Interviewer: What chemical problem does this site pose?

Designer: The target, an ASCH domain-containing protein, presents strands with exposed backbone groups beside a helix and a loop bearing hydrophobic side chains. Our nanobody has to cover greasy surface while satisfying the polar groups it takes away from water. All the structures and binding outcomes here are computed, not measured.

Interviewer: The target sequence is: MADLHLALKGEYFDAIKAGTKTEEYRLCTPYWMKRLASPFGLYDRIVLTRGYPHHDDADRRLVLPWQGYTIKQITHPHFGPDPVTVYAIGVRIDDMGHR

The starting nanobody is: QLQLQESGPGLVKPSETLSLTCTVSGGSVGAENSLWGWIRQPPGKGLEWIGHIFNLEIIAYNPSLENRVTISVDTSKNQFSLKLSSVTAADTAVYYCARYAQTPGRPPTIDVRGQGTLVTVSS

This is the structural model for those sequences.
């Protein structure tokens, strides 16, 4: 099984690490359709990095269980006034000590 | 109230095309943000996702089937359809059409499913 690796801008990584951001968006492009469309769990984990850190910099890396995605329409100033369709990838920080 | 019903031939010869239609009643196939799909269950095995269509425009297929599968929608009949070409005995299964519910941060789940129809591929 494999890991999905995503490098993120610092503000998005920091929000995920803080638990305030629970989804990461990608446009429904042919590239992402191929990487995410499989329902059979091509991924065991998702590995998020703050930029491109050295491999042993654990503070700039989050390893989460693969949480799947949903498909939804969003409106975001970056994409203009019209809705766009995205994959909303789950990046919730689970409370690993409680369960 | 929302109901899904599969229809189509129950017997298909090897190398031919399996063709099924799902009729939607109690709702619209064109409903905003709808996610419709096809799944199948071969005898004695688990469910296998075939493909889905989101909002009548974004289609995704199981990579193992993508060169043989087509999903289409006919809004005038309130139906969506499955075609699977070049079938073999491995394609024998109970086929279901479904509407998926989406929960943020989780894989889609099925909230409405048809009764299922057995399609046997036999020479």
């Amino acid at each position: 099984m494999a890991d999905l690796h995503l490098a993120l801008k610092g503000e998005y990584f920091d929000a995920i690490k803080a638990g305030t951001k629970t989804e990461e968006y990608r446009l429904c492009t042919p590239y992402w359709m191929k990487r995410l469309a499989s329902p059979f769990g091509l991924y065991d984990r998702i590995v998020l990095t703050r930029g491109y850190p050295h491999h042993d910099d654990a503070d700039r890396r989050l390893v989460l269980p693969w949480q799947g995605y949903t498909i939804k329409q969003i409106t975001h100033p970056h994409f203009g006034p019209d809705p766009v369709t995205v994959y909303a990838i789950g990046v919730r920080i689970d409370d690993m000590g409680h369960r | 109230q929302l109901q899904l019903q599969e229809s189509g031939p129950g017997l298909v010869k090897p190398s031919e095309t399996l063709s099924l239609t799902c009729t939607v009643s109690g709702g619209s196939v064109g409903a905003e943000n709808s996610l419709w799909g096809w799944i199948r269950q071969p005898p004695g095995k688990g469910l296998e996702w075939i493909g889905h269509i989101f909002n009548l425009e974004i289609i995704a297929y199981n990579p193992s089937l993508e060169n043989r599968v087509t999903i289409s929608v006919d809004t005038s009949k309130n139906q969506f359809s499955l075609k699977l070409s070049s079938v073999t005995a491995a394609d024998t299964a109970v086929y279901y059409c479904a509407r998926y519910a989406q929960t943020p941060g989780r894989p889609p789940t099925i909230d409405v499913r048809g009764q299922g129809t057995l399609v046997t591929v036999s020479s």

Numbering runs sequentially along each chain, without an antibody scheme. Where does the binder sit?

Designer: Its framework W49 lies against target residues A37 through F40, while H52 and F54 of CDR2 meet target I71. CDR3 runs along the target from Q67 to I71. Each variant edits the best binder so far, the incumbent, and is compared with it.

Interviewer: How does the Q102Y variant bind compared with the incumbent?

Designer: It is predicted to bind more weakly. Q102 in CDR3 rests against target T70 and I71 and hydrogen bonds to the I71 backbone. Tyrosine leaves no reliable pose, perhaps because its ring cannot put a polar group where the amide sits.

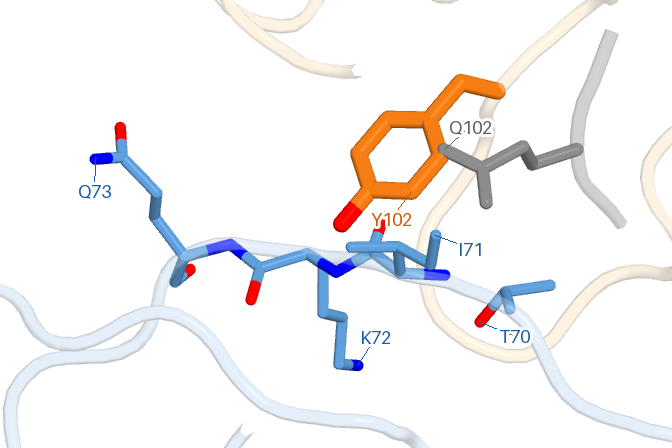
Q102Y on the earlier pose near target T70 and I71, with the old side chain gray, the new orange and target residues blue. Throughout, dashed lines are the polar contacts of just the one model drawn; the discussion ignores those that don't recur across predictions.

Interviewer: Your verdict on A60Y with Q102V: tighter, looser or the same?

Designer: Looser, by prediction. A60 in CDR2 has no steady contact to lose, but valine cannot make Q102's side-chain hydrogen bond. The variant's placement is uncertain, and the two effects cannot be separated.

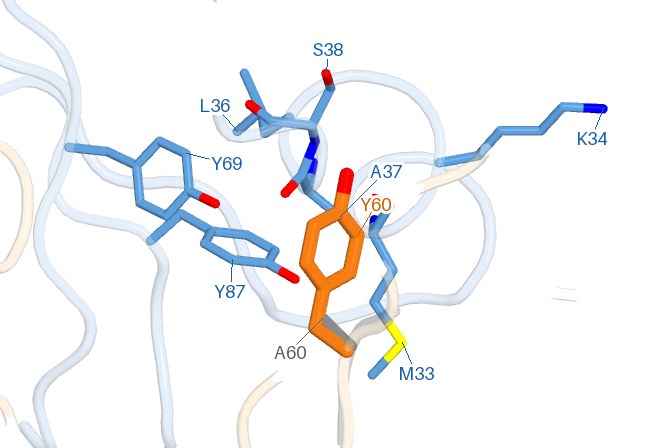
A60Y on the earlier pose, near target M33, K34 and A37.

Interviewer: True or false: P104K with R106W raises predicted affinity.

Designer: False; predicted affinity falls. In CDR3, P104 grazes target E23 and T70, while R106 bonds backbone to backbone with target Q67. Tryptophan removes a positive charge near target R92, but the pair yields no dependable pose to explain the loss.

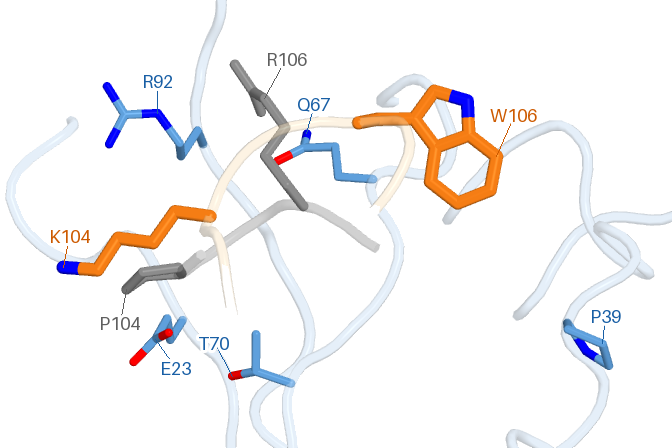
P104K and R106W on the earlier pose, near target E23, Q67 and R92.

Interviewer: How does Q102I with T103L compare?

Designer: Modelled binding is weaker, with no settled pose. T103 in CDR3 only brushes target T70 beforehand. Both edits trade polar groups for hydrocarbon, and losing the bond to target I71 is a plausible cost.

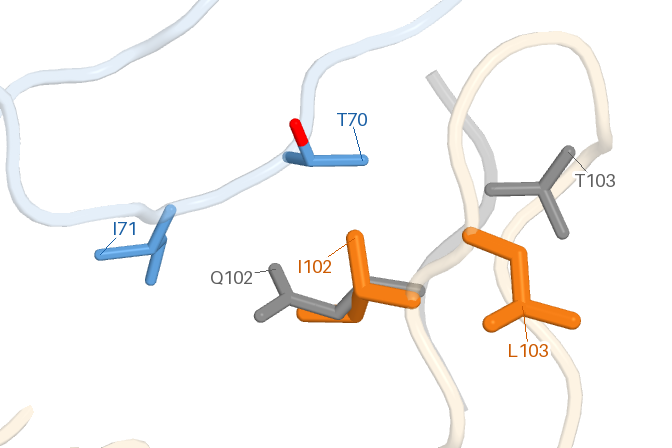
Q102I and T103L on the earlier pose, beside target T70 and I71.

Interviewer: Tighter, looser or the same for Q102R?

Designer: Looser is the prediction. Arginine can donate hydrogen bonds, yet no convincing arrangement replaces glutamine's at target T70 and I71. That suggests length or neutrality matters too.

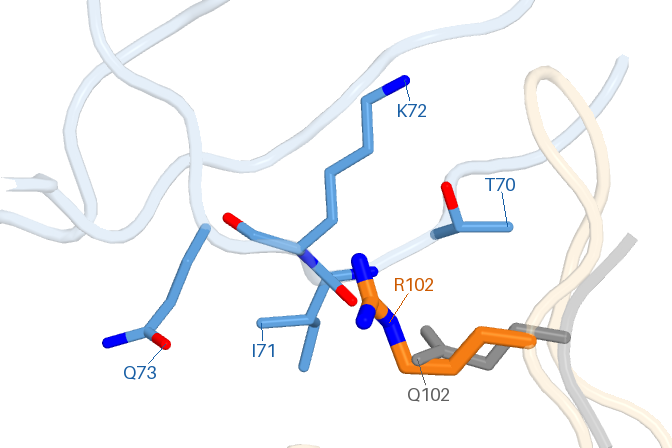
Q102R on the earlier pose, beside target T70 through Q73.

Interviewer: True or false: I58T with P104N boosts computed affinity.

Designer: False; computed affinity stays about level. I58 in CDR2 skims target M33 and T85, whereas threonine settles against C28 and T85. Binder N104 contacts target E23 and hydrogen bonds to K72. These contacts may only repay the cost of shedding water, and the starting design stays.

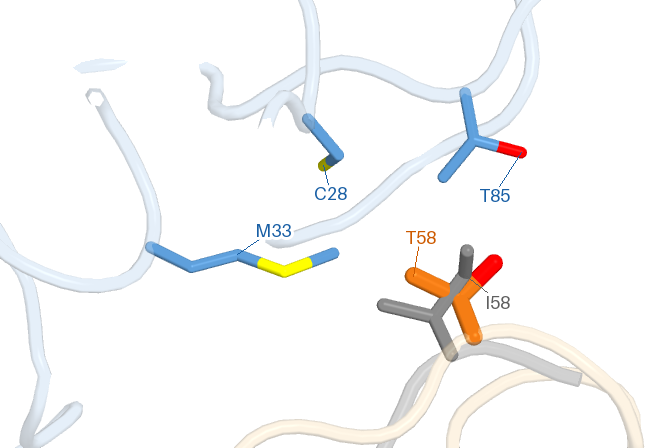
I58T among target C28, M33 and T85.

Interviewer: Describe how E32R with P104D binds.

Designer: More tightly, by prediction, so both edits carry forward. In CDR1, E32 has no steady partner, but arginine hydrogen bonds to target Q73. Where proline only grazes the target, D104 forms a salt bridge with K72, though it also presses against the like-charged E23. Binder T103 and G105 gain backbone hydrogen bonds to target T70, and binder P108 meets target F40. Neither edit can claim the gain alone.

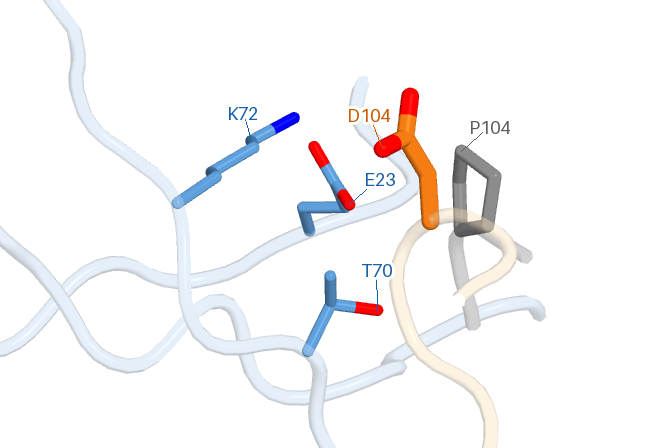
P104D near target E23, T70 and K72.

Interviewer: What is the verdict on Q102N with D104G?

Designer: Looser in the model, with an unresolved pose. Asparagine keeps the amide but may be too short to reach the target's I71 backbone, while glycine gives up the salt bridge to K72. Either could contribute.

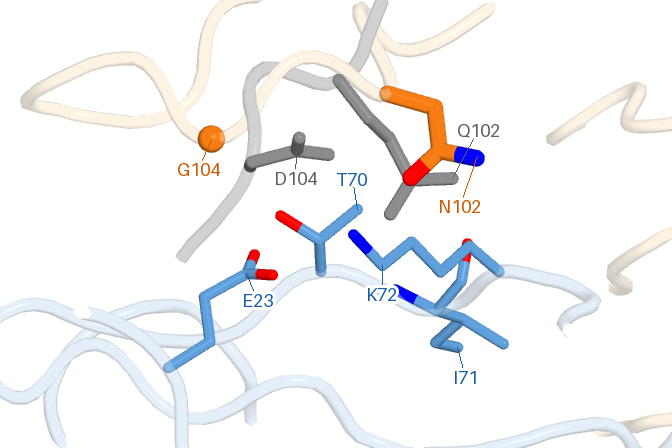
Q102N and D104G on the earlier pose, near target E23, I71 and K72.

Interviewer: True or false: I58F with R106K increases expected affinity.

Designer: False; expected affinity drops sharply. In this incumbent, I58 fits against target C28 and T85, and R106 lies against target R92. Phenylalanine may crowd its site, and lysine retains the like charge, but without a trustworthy pose the cause stays open.

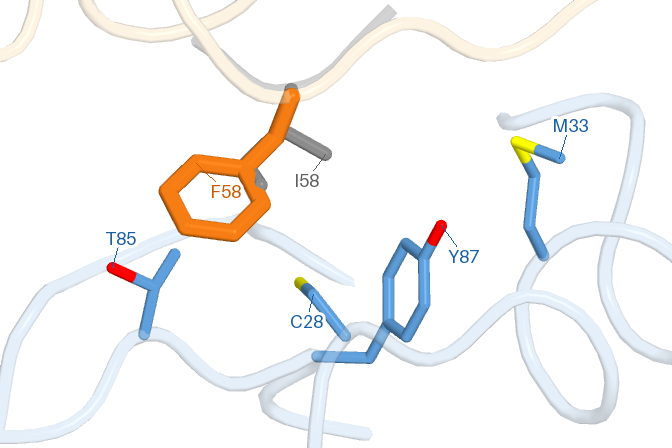
I58F near target C28, M33, T85 and Y87.

Interviewer: How does I58G with G105E fare against the incumbent?

Designer: It is predicted to bind far more weakly and cannot be placed reliably. I58G removes the side chain touching target C28 and T85. G105 in CDR3 makes backbone hydrogen bonds with target E23, T70 and R92, a close approach that may leave no room for glutamate.

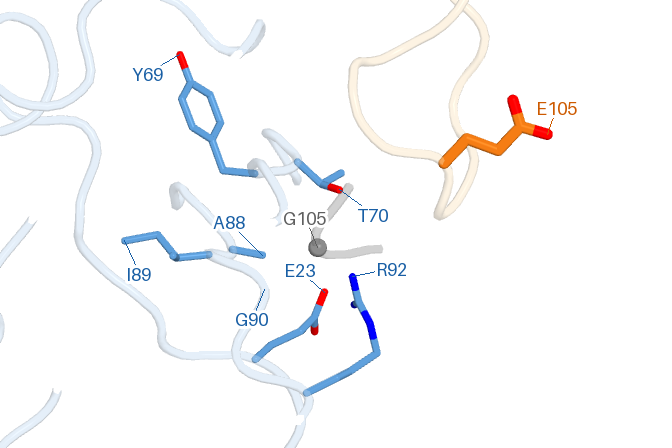
G105E on the earlier pose, near target E23, T70 and R92.

Interviewer: And G105D alone: tighter, looser or the same?

Designer: Much looser, as computed. With no reliable pose in place of glycine's hydrogen-bond network, I can only infer why. Aspartate adds bulk, restricts backbone angles and brings negative charge toward target E23.

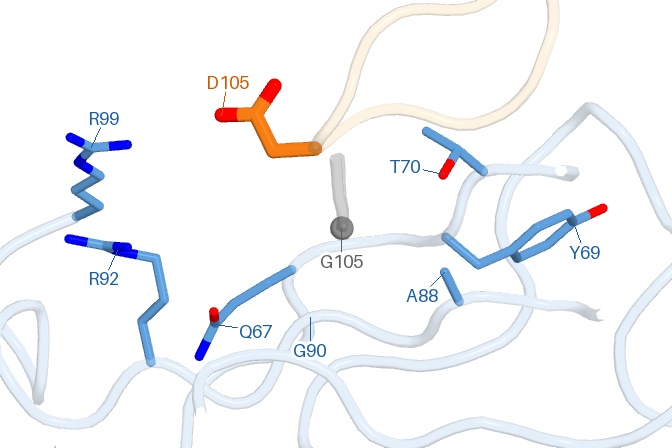
G105D near target Y69, T70 and R92.

Interviewer: True or false: D104P with P107R lifts predicted affinity.

Designer: False; predicted affinity declines, and the pose is uncertain. Restoring proline removes the charge paired with target K72. Meanwhile, CDR3 loses the rigid P107 ring that rests on target Q67 and G68. The blame could lie with either.

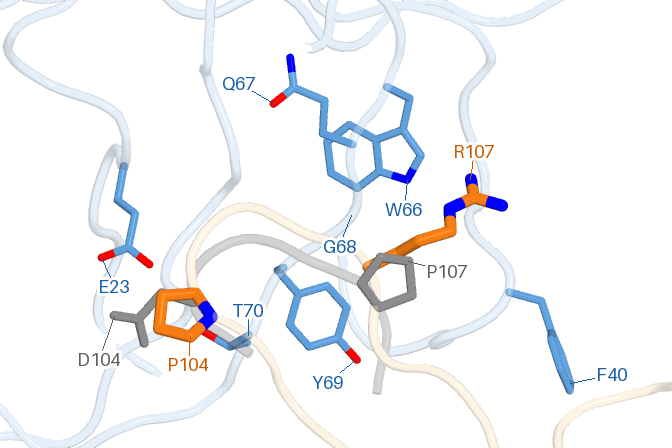
D104P and P107R near target E23, Q67 and G68.

Interviewer: How does Q102Y bind when made on this incumbent?

Designer: Far more weakly, the model says. Glutamine still touches target T70 and bonds to the I71 backbone, and tyrosine again leaves no credible pose. The contacts gained elsewhere apparently cannot compensate.

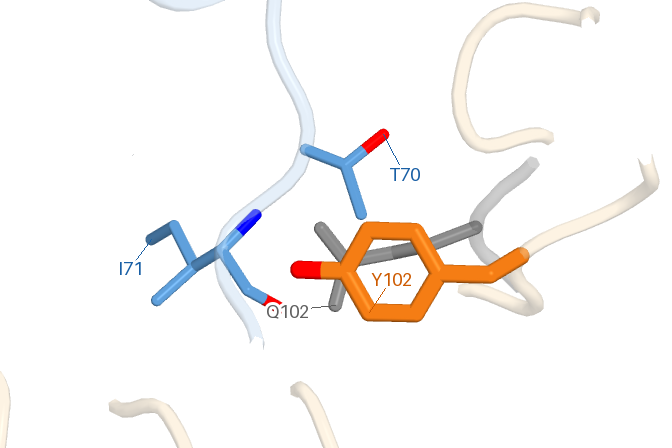
Q102Y on the earlier pose, beside target T70 and I71.

Interviewer: Your verdict on P107N?

Designer: Tighter by prediction, and it becomes the incumbent. Proline lies against target Q67 and G68; asparagine lies against G68 and Y69 and hydrogen bonds to the Y69 backbone. An amide plausibly suits that exposed backbone, though packing shifts too. Binder L35 gains target I71, binder P108 gains Y69, and binder Y100 moves from F40 to P39. Binder H52 and P63 lose target P39 and A37, respectively.

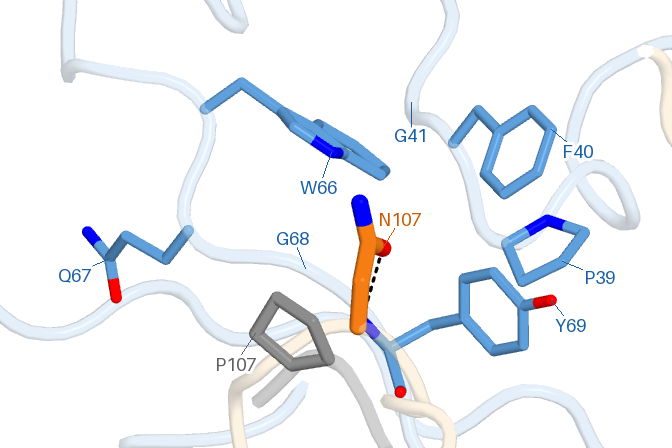
P107N near target W66, Q67, G68 and Y69.

Interviewer: True or false: A101K with T103V boosts modelled affinity.

Designer: True, modelled affinity rises, and both CDR3 edits stay. Their own contacts do not explain it: position 101 has no steady partner before or after, and V103 merely brushes target T70 where threonine has a backbone hydrogen bond.

The effect may be indirect. Framework I39 now meets target F40, and binder R106 regains its backbone bond with Q67. Binder N107 hydrogen bonds to target W66, giving up its G68 contact and Y69 backbone bond, while binder G105 loses its bond to T70.

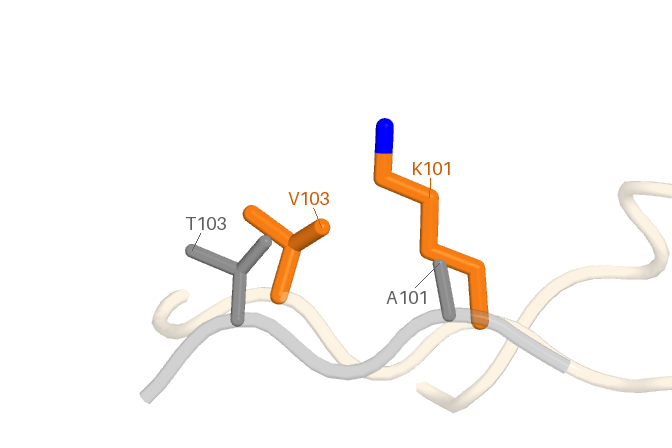
A101K and T103V, with no target residue close enough to draw.

Interviewer: Describe the binding of Q102L with R106T.

Designer: It is expected to be far weaker, with no clear pose. Leucine lacks the amide that bonds to target I71. R106 bonds to target Q67 through its backbone, which threonine could also do unless the loop changes shape. The edits are not tested separately.

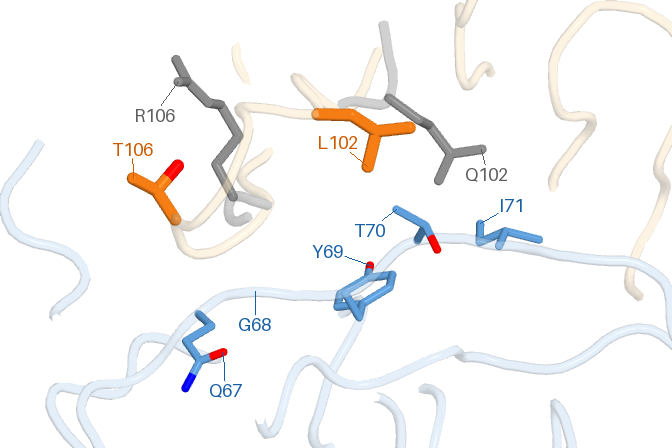
Q102L and R106T near target Q67 through I71.

Interviewer: Tighter, looser or the same for F54I with D104L?

Designer: Looser, as predicted. F54 spans target I71 and T85, whereas isoleucine reaches only I71. D104, by now without its salt bridge, sits near target E23; leucine removes that like charge but only skims E23 and T70. Binder H52 gains target A37. Lost aromatic coverage may outweigh those benefits, although either edit could be responsible.

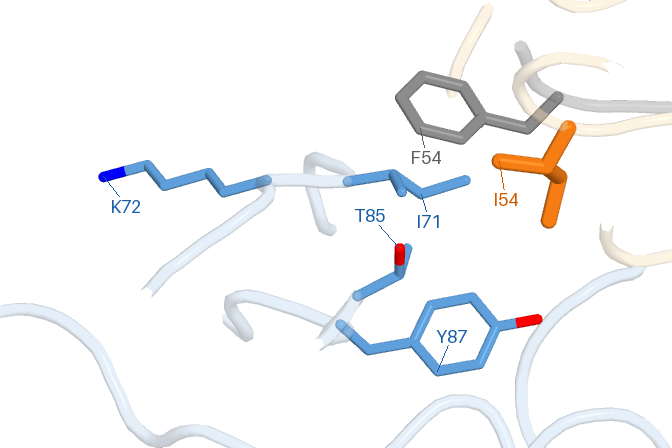
F54I near target I71, K72, T85 and Y87.

Interviewer: Which design comes out best overall?

Designer: The one carrying E32R, A101K, T103V, P104D and P107N. It is predicted to bind far better than the start, with moderate confidence in its interface.

Its sequence is: QLQLQESGPGLVKPSETLSLTCTVSGGSVGARNSLWGWIRQPPGKGLEWIGHIFNLEIIAYNPSLENRVTISVDTSKNQFSLKLSSVTAADTAVYYCARYKQVDGRNPTIDVRGQGTLVTVSS

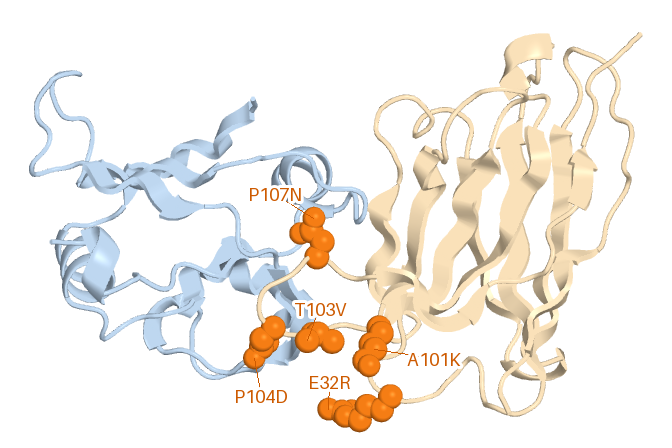
The final complex, with the target pale blue, the binder pale orange and side chains changed from the start as orange spheres.

Interviewer: What does this target want from a binder?

Designer: The predictions favor hydrophobic coverage beside precisely placed amides. Binder W49, I39, L47 and Y100 cover the target's P39 and F40 patch, while binder L35, F54 and I58 share its I71, T85 and C28. Of these, only 54 and 58 are varied, always alongside another edit, so the case for an aromatic at 54 and a modest branched side chain at 58 is tentative.

In CDR3, they favor glutamine at 102 for the target's I71 backbone, glycine at 105, and asparagine at 107 beside target W66 and Y69. R32 with D104, and K101 with V103, are supported only as pairs.

They argue against acids at 105 and against replacing Q102: every variant doing so fares worse, though only tyrosine and arginine are tested alone at 102. They also favor judging the whole loop, since an added contact need not help and an edit away from the target may rearrange the residues that touch it.